Designing a minibinder against an Aquabacterium glutaredoxin family protein

The target, a glutaredoxin family protein from Aquabacterium sp.: MRPAHTPWGRSLWSLALLLAVVSGGFQAYHWWQREQLSASIQTRAQSVPITLYTTSTCPYCAQAKVWLDGHQVRWTECNIELDQACQAAFNRQGAPGVPLMRVGDQWHLGFDVAWLDQALQSVTPDRVR

The starting design, a 63-residue minibinder: SPESLSLRERFIREMRKDYRRYLAQQRGLSGDDDVDDIEIDEEEFEAQFENYWPALLELEALQ

The two are predicted to dock like this:
């Protein structure tokens, strides 16, 4: 029984084309997913408040604000240095820092778009299968 | 109009607003003093912004 030989002369162009198609398709799928997440968040935030707990010396809080505003998502700032009620609510959570996100009774340390989408979905169930 | 502000310009606007709030608090100013009228040290602000800008840009791209 002779071993099967694979042709050594297979075109590098066929391999390069396959890699380009797979890579391009993968990138397009992830781009499309991000667009779906931001659209879902924008729609659901019209009926469910997003609260962002911040300080005035927090560049990563600024990143969260820029993202939310840029995607036209409704949100509320709770600056823990300027508002005593915000400070009290923040302290009750025992969070180690800001930004701290709140959706309903759900809390998350840091700004996370995937978490935000899941949190909003849990409060406003998806009407489309 | 701010309808088509670049990402960099949006970060600058947000961080300037925060910097004014910080200065107002350090000086004991209330909302009655109009935080928007606080003169900021442009060289200090720009140095702080440039220090964070590469990280902020990278985080925005990951979202």
């Amino acid at each position: 029984m002779r071993p099967a030989h694979t042709p050594w002369g297979r075109s590098l162009w066929s391999l390069a084309l396959l890699l380009a198609v797979v890579s391009g398709g993968f990138q397009a799928y992830h781009w499309w997913q991000r667009e779906q997440l931001s659209a879902s968040i924008q729609t659901r935030a019209q009926s469910v408040p997003i609260t962002l707990y911040t300080t005035s010396t927090c560049p990563y809080c600024a990143q969260a604000k820029v993202w939310l505003d840029g995607h036209q998502v409704r949100w509320t700032e709770c600056n823990i240095e300027l508002d005593q009620a915000c400070q009290a609510a923040f302290n009750r959570q025992g969070a180690p820092g800001v930004p701290l996100m709140r959706v309903g009774d759900q809390w998350h340390l840091g700004f996370d778009v995937a978490w935000l989408d899941q949190a909003l979905q849990s409060v406003t169930p998806d009407r489309v299968r | 109009s701010p309808e088509s502000l670049s990402l960099r310009e949006r970060f600058i606007r947000e961080m300037r607003k925060d910097y004014r709030r910080y200065l107002a608090q350090q000086r004991g100013l209330s909302g009655d003093d109009d935080v928007d009228d606080i003169e900021i040290d442009e060289e200090e602000f720009e140095a702080q912004f440039e220090n964070y800008w590469p990280a902020l840009l990278e985080l925005e791209a990951l979202q």

The site includes a loop at target S56, T57 and C58, followed by a helical stretch presenting P59, Y60, A62, Q63, K65, V66, W67 and D69. Target R34, E81, L82, F111 and V113 also contribute. The binder meets this surface with two helices. Below, target residues are marked as such, and all others belong to the binder.

Every structure here is computed, and every effect on binding is a judgment drawn from a model's rating of the interface, not a measurement. Each step mutates the working design, the best so far, and is compared with it.

Step 1. Y22H/Q63N is predicted to be neutral. In helix 1, H22 rests against target T57 as the tyrosine did. At the C-terminus, the shorter N63 loses target W67 but still reaches target F111 and V113 and hydrogen bonds to the latter's backbone. Similar side chains seem to do similar jobs, and the starting design remains the working design.

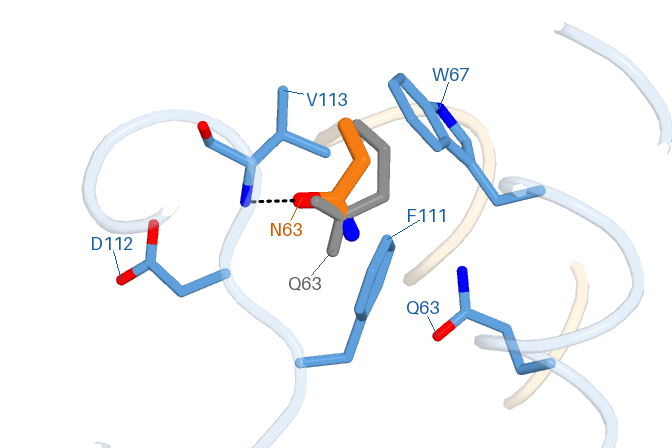
Q63N near target W67, F111 and V113, with the old side chain gray, the new one orange and target residues blue. Throughout, dashed lines are the polar contacts of just the one model drawn; the text counts only contacts that most of the models share.

Step 2. The predicted effect of F11I/E14Y, both in helix 1, is neutral. I11 preserves the contacts with target Q63 and V66. Y14 gives up a salt bridge to target K65, but replaces an unfavorable approach to the acidic target D69 with a hydrogen bond. Gains and losses may cancel, and neither mutation is kept.

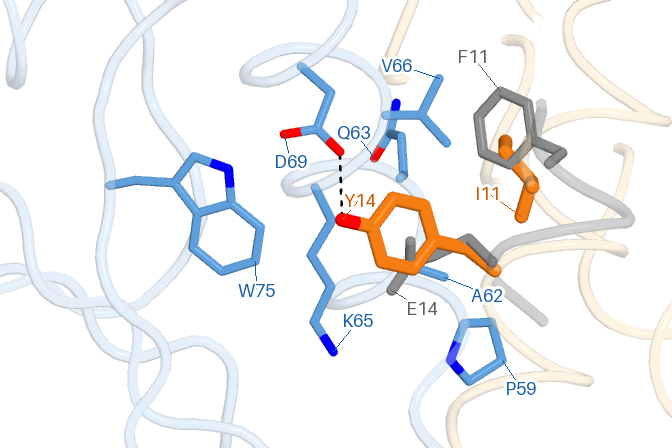
F11I/E14Y with target A62, Q63, K65, V66 and D69.

Step 3. G31P/E58D is predicted to be beneficial. Neither original residue has a stable target contact. Now P31, in a loop, grazes target L82, while D58 in helix 2 lies against target Y60 and hydrogen bonds to it. The binder shifts, and A55 replaces L56 against target P59 and Y60. Proline may stiffen the loop and aspartate may anchor the helix, but their contributions cannot be separated. Both enter the working design.

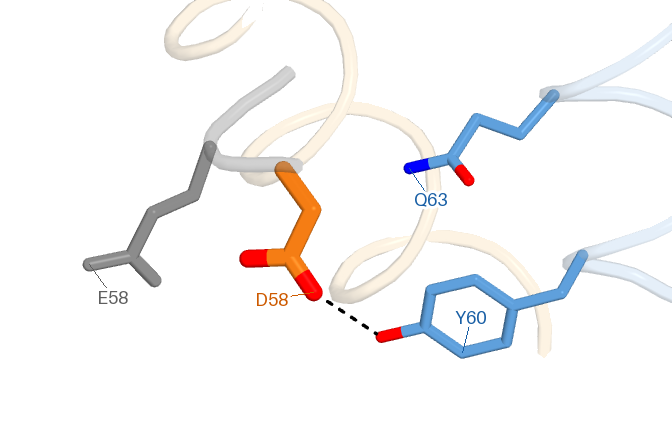
E58D with target Y60 and Q63.

Step 4. Q25F/A55Y is predicted to be strongly deleterious. F25, in helix 1, still meets target L82 but cannot make glutamine's hydrogen bond to the target E81 backbone. Y55 retains alanine's contacts, yet D58 no longer nestles against target Y60, suggesting crowding by the larger ring. The pair is discarded.

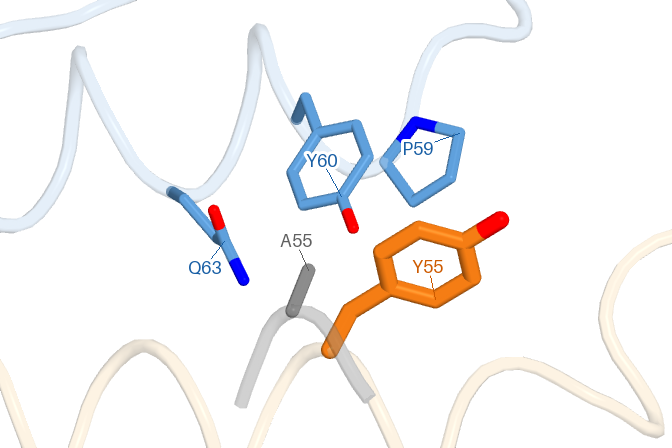
A55Y with target P59, Y60 and Q63.

Step 5. For D18Q/L59F, the prediction is deleterious. In helix 1, Q18 trades the salt bridge with target K65 for a hydrogen bond to the target C58 backbone. In helix 2, F59 keeps leucine's partners, target Q63, V66 and W67, but nearby L62 loses target W67. Either the missing charge or the added bulk could be responsible, and neither mutation is kept.

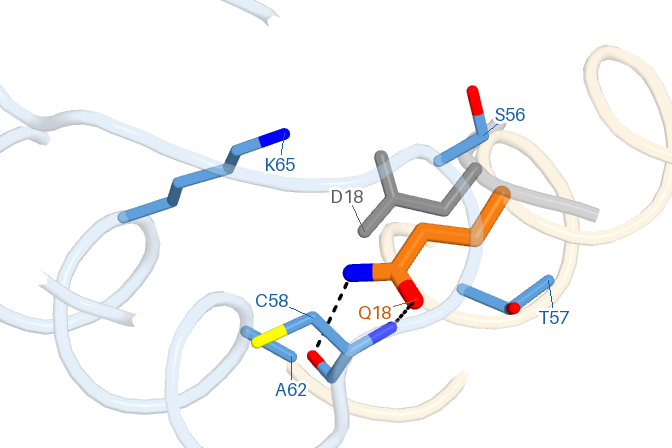
D18Q with target S56, C58 and K65.

Step 6. L62I/Q63N comes out neutral in the prediction. At the end of helix 2, I62 maintains the hydrophobic contacts with target W67 and F111 and adds a backbone hydrogen bond to the former. N63 loses a backbone hydrogen bond to target R34. The exchange appears even, so the working design stands.

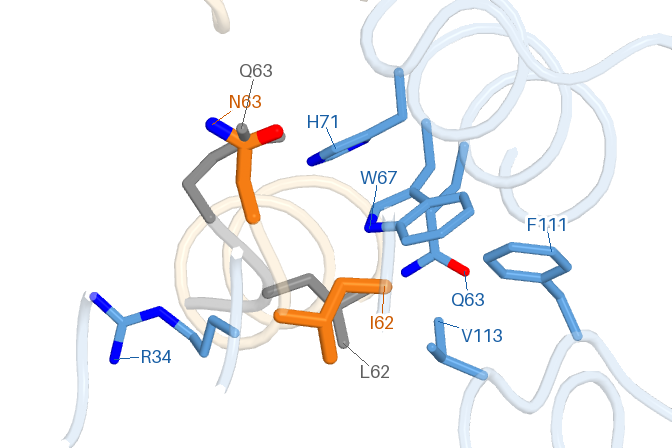
L62I/Q63N with target R34, W67, H71 and F111.

Step 7. Y52F/P54A, both in helix 2, is predicted to be strongly deleterious, and the binder can no longer be placed reliably. Y52 had covered target C58 and P59 and hydrogen bonded to the target C58 backbone, whereas P54 only brushed target Y60. Removing the tyrosine hydroxyl is a plausible cause, though losing proline could also alter the helix. Both are dropped.

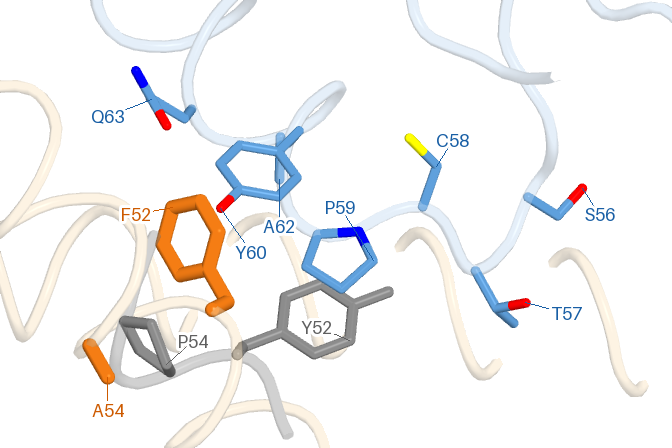
Y52F/P54A with target C58, P59 and Y60.

Step 8. A strongly deleterious effect is predicted for E14M/L59Y/L62V. M14 keeps glutamate's packing without its charge. Y59 retains only a faint contact with target Q63, and the smaller V62 no longer reaches target F111. Thinner hydrophobic coverage by helix 2 may explain the result, and the set is rejected.

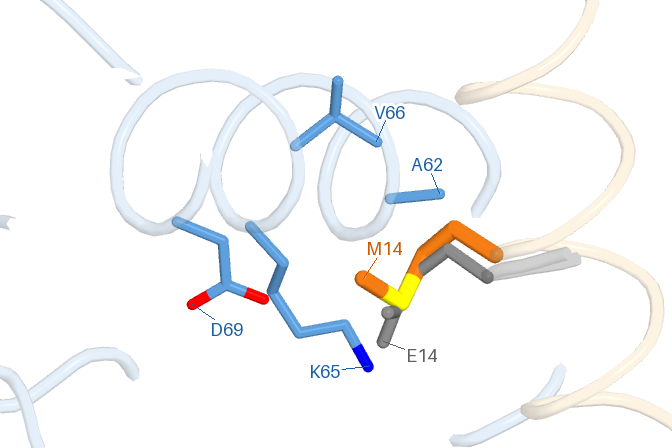
E14M with target A62, K65, V66 and D69.

Step 9. R21T/A55R/L59V is predicted to be strongly deleterious, leaving the binding mode uncertain. Threonine cannot reproduce the salt bridge from R21, in helix 1, to target E77. Arginine puts bulk and charge where alanine fitted against target P59 and Y60, and valine shortens the reach of position 59. Any of these could matter, and none is kept.

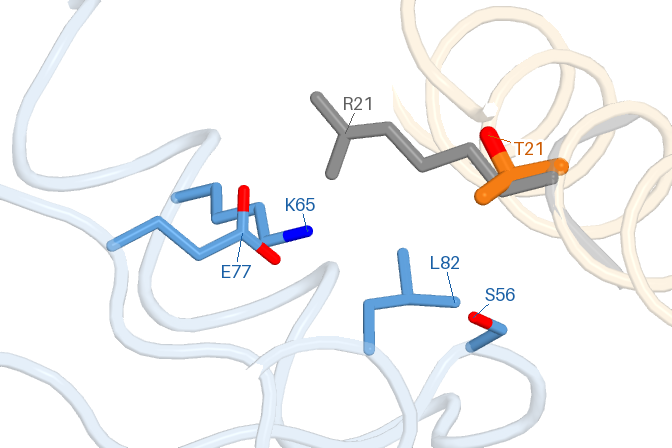
R21T with target K65, E77 and L82.

Step 10. The prediction for L59E/L62D is strongly deleterious, with no dependable placement of the binder. The two leucines had together covered target V66, W67 and F111. Carboxylates are costly to strip of water and probably suit this nonpolar patch poorly, so the leucines stay.

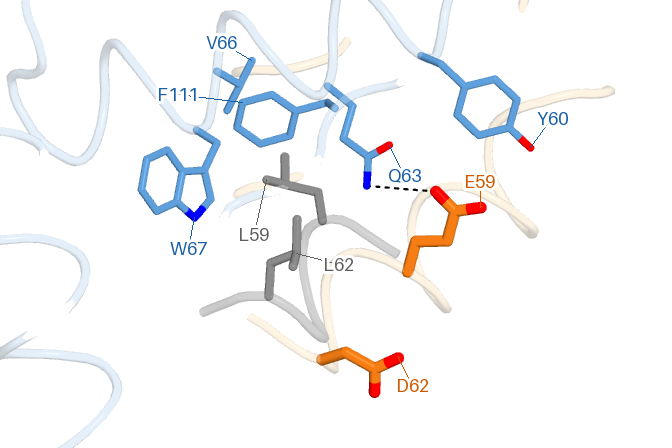
L59E/L62D with target V66, W67 and F111.

Step 11. D18L/Q25N is predicted to be strongly deleterious. L18 touches target T57 in place of target S56 and forfeits the salt bridge to target K65. The shorter N25 loses target E81 and L82. Helix 1 thus gives up polar links that probably help position it, and the pair is set aside.

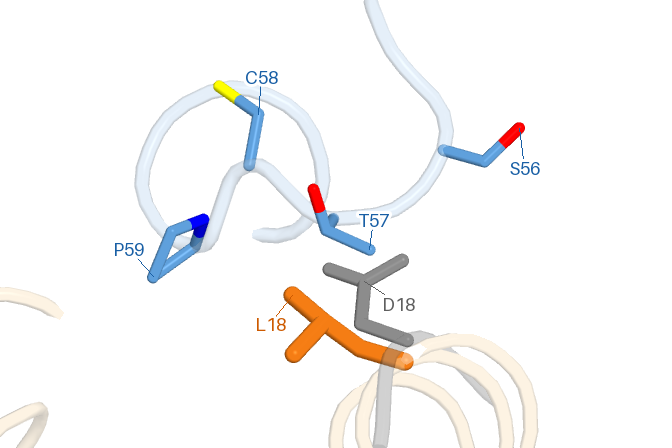
D18L with target S56 and T57, the old binder superimposed on the new pose.

Step 12. R10I/F11I/D58F is predicted to be strongly deleterious, and no trustworthy complex emerges. R10, in helix 1, had only skimmed target V66 and G70, and F11I was tolerated in step 2, although in a different background. Suspicion falls partly on F58, which cannot make aspartate's hydrogen bond to target Y60. All are discarded.

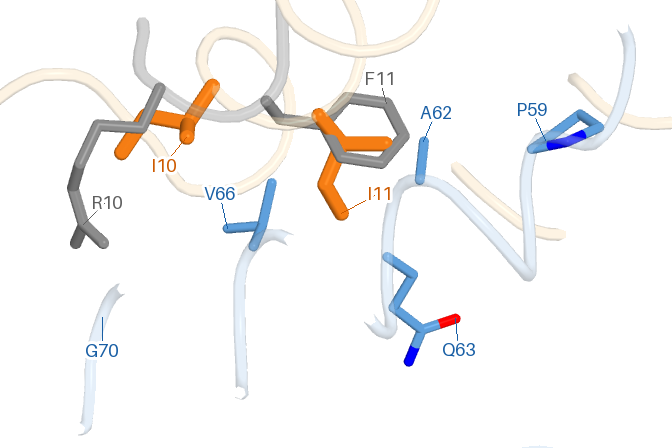
R10I/F11I with target A62, Q63, V66 and G70.

Step 13. R10E/R21K also has a strongly deleterious predicted effect, with the binder's position unresolved. E10 reverses a charge at the edge of the site, while K21 conserves the charge that paired with target E77. The old contacts do not readily explain so large a change. The working design is unchanged.

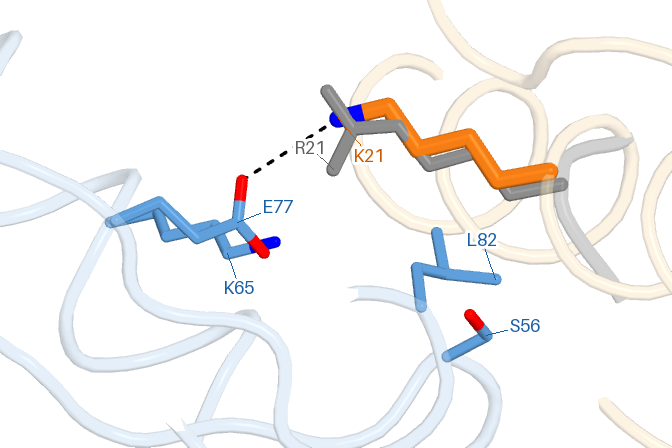
R21K with target K65, E77 and L82.

Step 14. Y22V/L59F is predicted to be strongly deleterious. V22 hardly reaches target T57, while F59 again keeps leucine's partners. Since histidine was tolerated in step 1, position 22 may need the reach of a ring, although F59 could share the cost. Neither is retained.

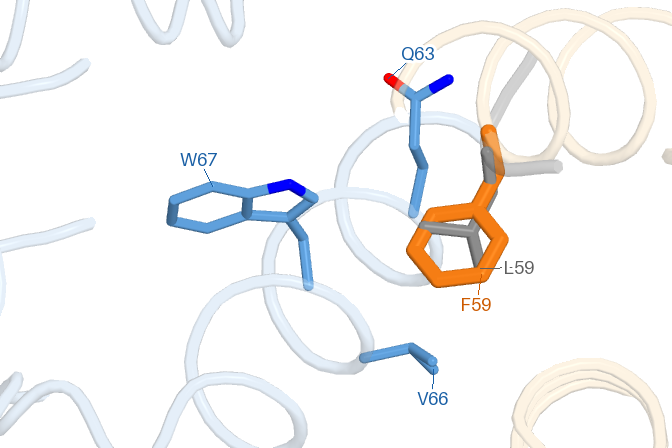
L59F with target Q63, V66 and W67.

Step 15. For P31G/L59A/L62Q, the prediction is strongly deleterious and the docking unreliable. Glycine restores loop flexibility, alanine removes most of the side chain facing target V66 and W67, and glutamine brings a polar group to target F111. As in step 10, the hydrophobic patch probably loses its cover. The set is dropped.

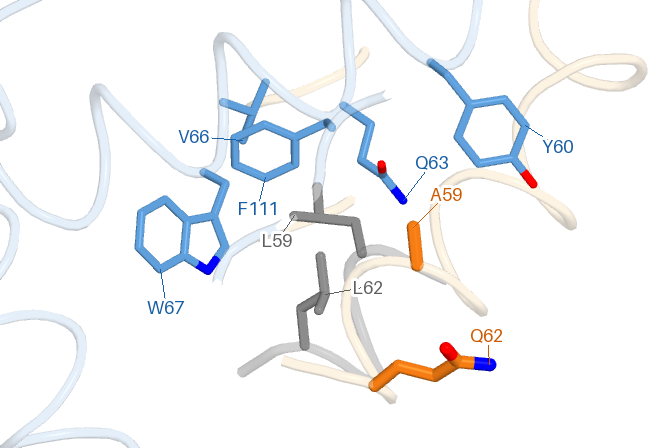
L59A/L62Q with target V66, W67 and F111, the variant superimposed on the earlier design's pose.

Step 16. E14Y/L59Y is predicted to be strongly deleterious. Y14 hydrogen bonds to target D69 and the target K65 backbone. Y59 keeps leucine's partners, but L62 loses target F111. Because E14Y was tolerated in step 2, the ring at 59 is the likelier problem. Both are rejected despite the added hydrogen bonds.

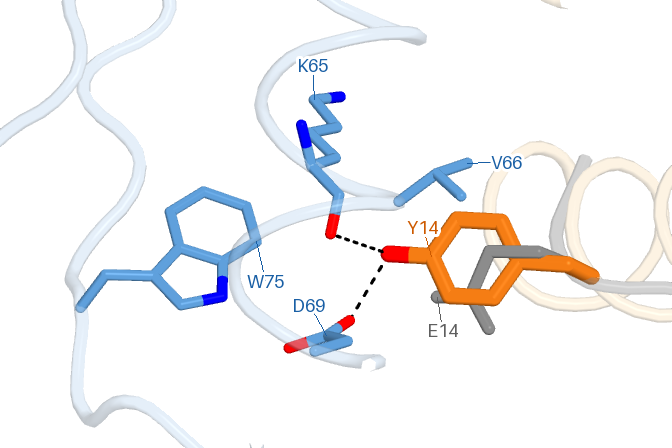
E14Y with target K65, V66 and D69, the old binder superimposed on the new pose.

Step 17. A strongly deleterious outcome is predicted for E14I/A55I/Q63F. I14 preserves glutamate's packing, and F63 exchanges the backbone hydrogen bond to target R34 for contact with target V113. I55 loses target P59 and Q63, D58 leaves target Y60, and L59 leaves target V66. The branched residue at 55 may be displacing helix 2. Nothing is carried forward.

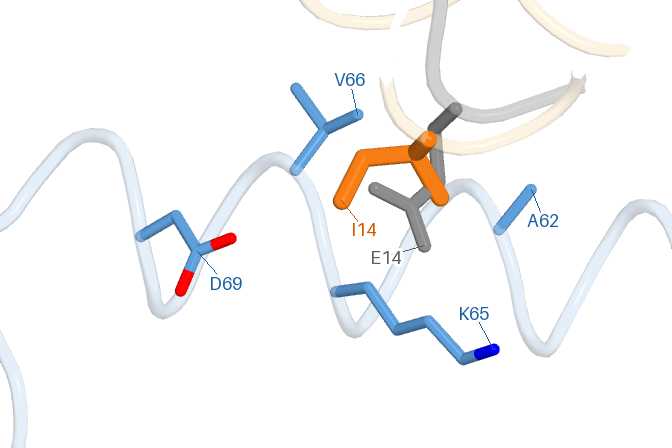
E14I with target A62, K65 and V66.

Step 18. D58M/L59M is predicted to be deleterious. M58 makes no lasting target contact, and M59 moves from target Q63, V66 and W67 to target Y60. The binder shifts, with L56 returning to target P59 and Y60 as in the starting design. This fits the idea that D58 helps set the helix's position, though it is not mutated alone. The pair is discarded.

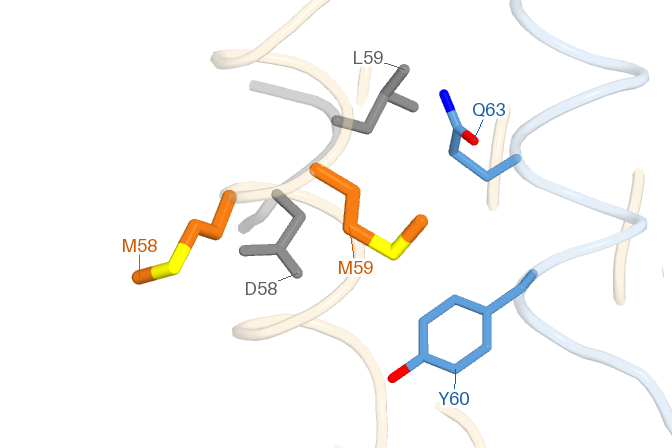
D58M/L59M with target Y60 and Q63, the old binder superimposed on the new pose.

Step 19. E14Q/A47E/W53K is predicted to be beneficial. Q14 still lies against target A62, K65 and V66, losing the salt bridge but also the repulsion from target D69. R21 exchanges its salt bridge to target E77 for contact with target L82 and no longer sits near the like-charged target K65. Positions 47 and 53 in helix 2 have no stable target contact before or after, so any effect is probably indirect. Relief of repulsion may help, but no single mutation can be credited. All three are kept.

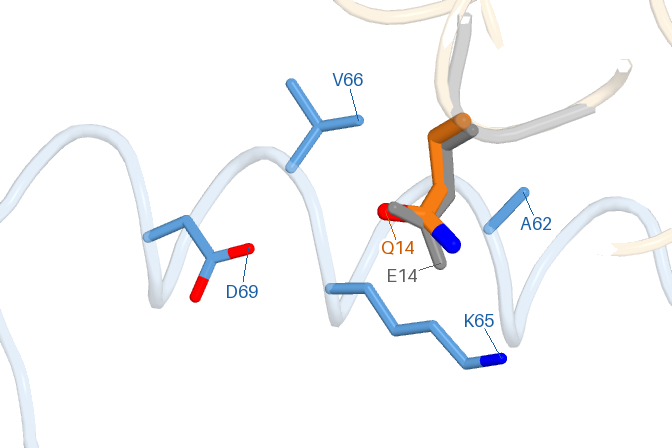
E14Q with target A62, K65, V66 and D69.

The best design combines the mutations of steps 3 and 19, has a confidently modelled interface, and is predicted to be far better than the start.

Final design: SPESLSLRERFIRQMRKDYRRYLAQQRGLSPDDDVDDIEIDEEEFEEQFENYKPALLDLEALQ

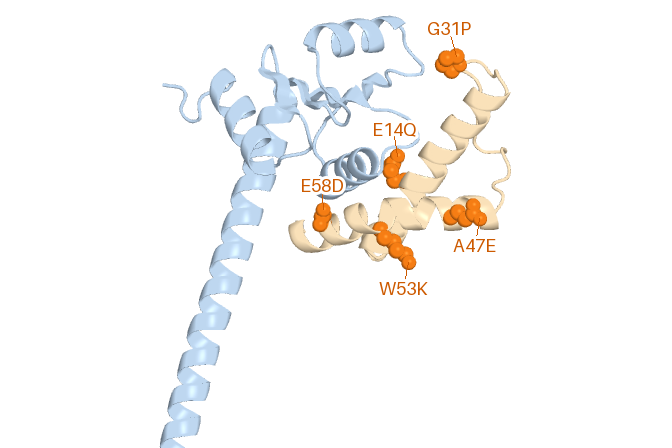
The final complex, with the target pale blue, the binder pale orange and side chains that differ from the start as orange spheres.

What does this target want? Mutations always came in groups, so preferences at single positions are inferences. On helix 2, the predictions favor leucine at 59 and leucine or isoleucine at 62 to cover target V66, W67 and F111. Around target C58, P59 and Y60, they favor a hydrogen-bonding tyrosine at 52, a small alanine at 55 and aspartate at 58, accompanied by proline at 31 in the loop.

On helix 1, they favor a hydrophobic residue at 11, an uncharged glutamine at 14, aspartate at 18 to pair with target K65, a ring at 22 against target T57, and R21 and Q25 beside target L82. They disfavor bulk at 55, aromatic or shortened side chains at 59, and charged or polar replacements for the leucine pair over the target's hydrophobic patch.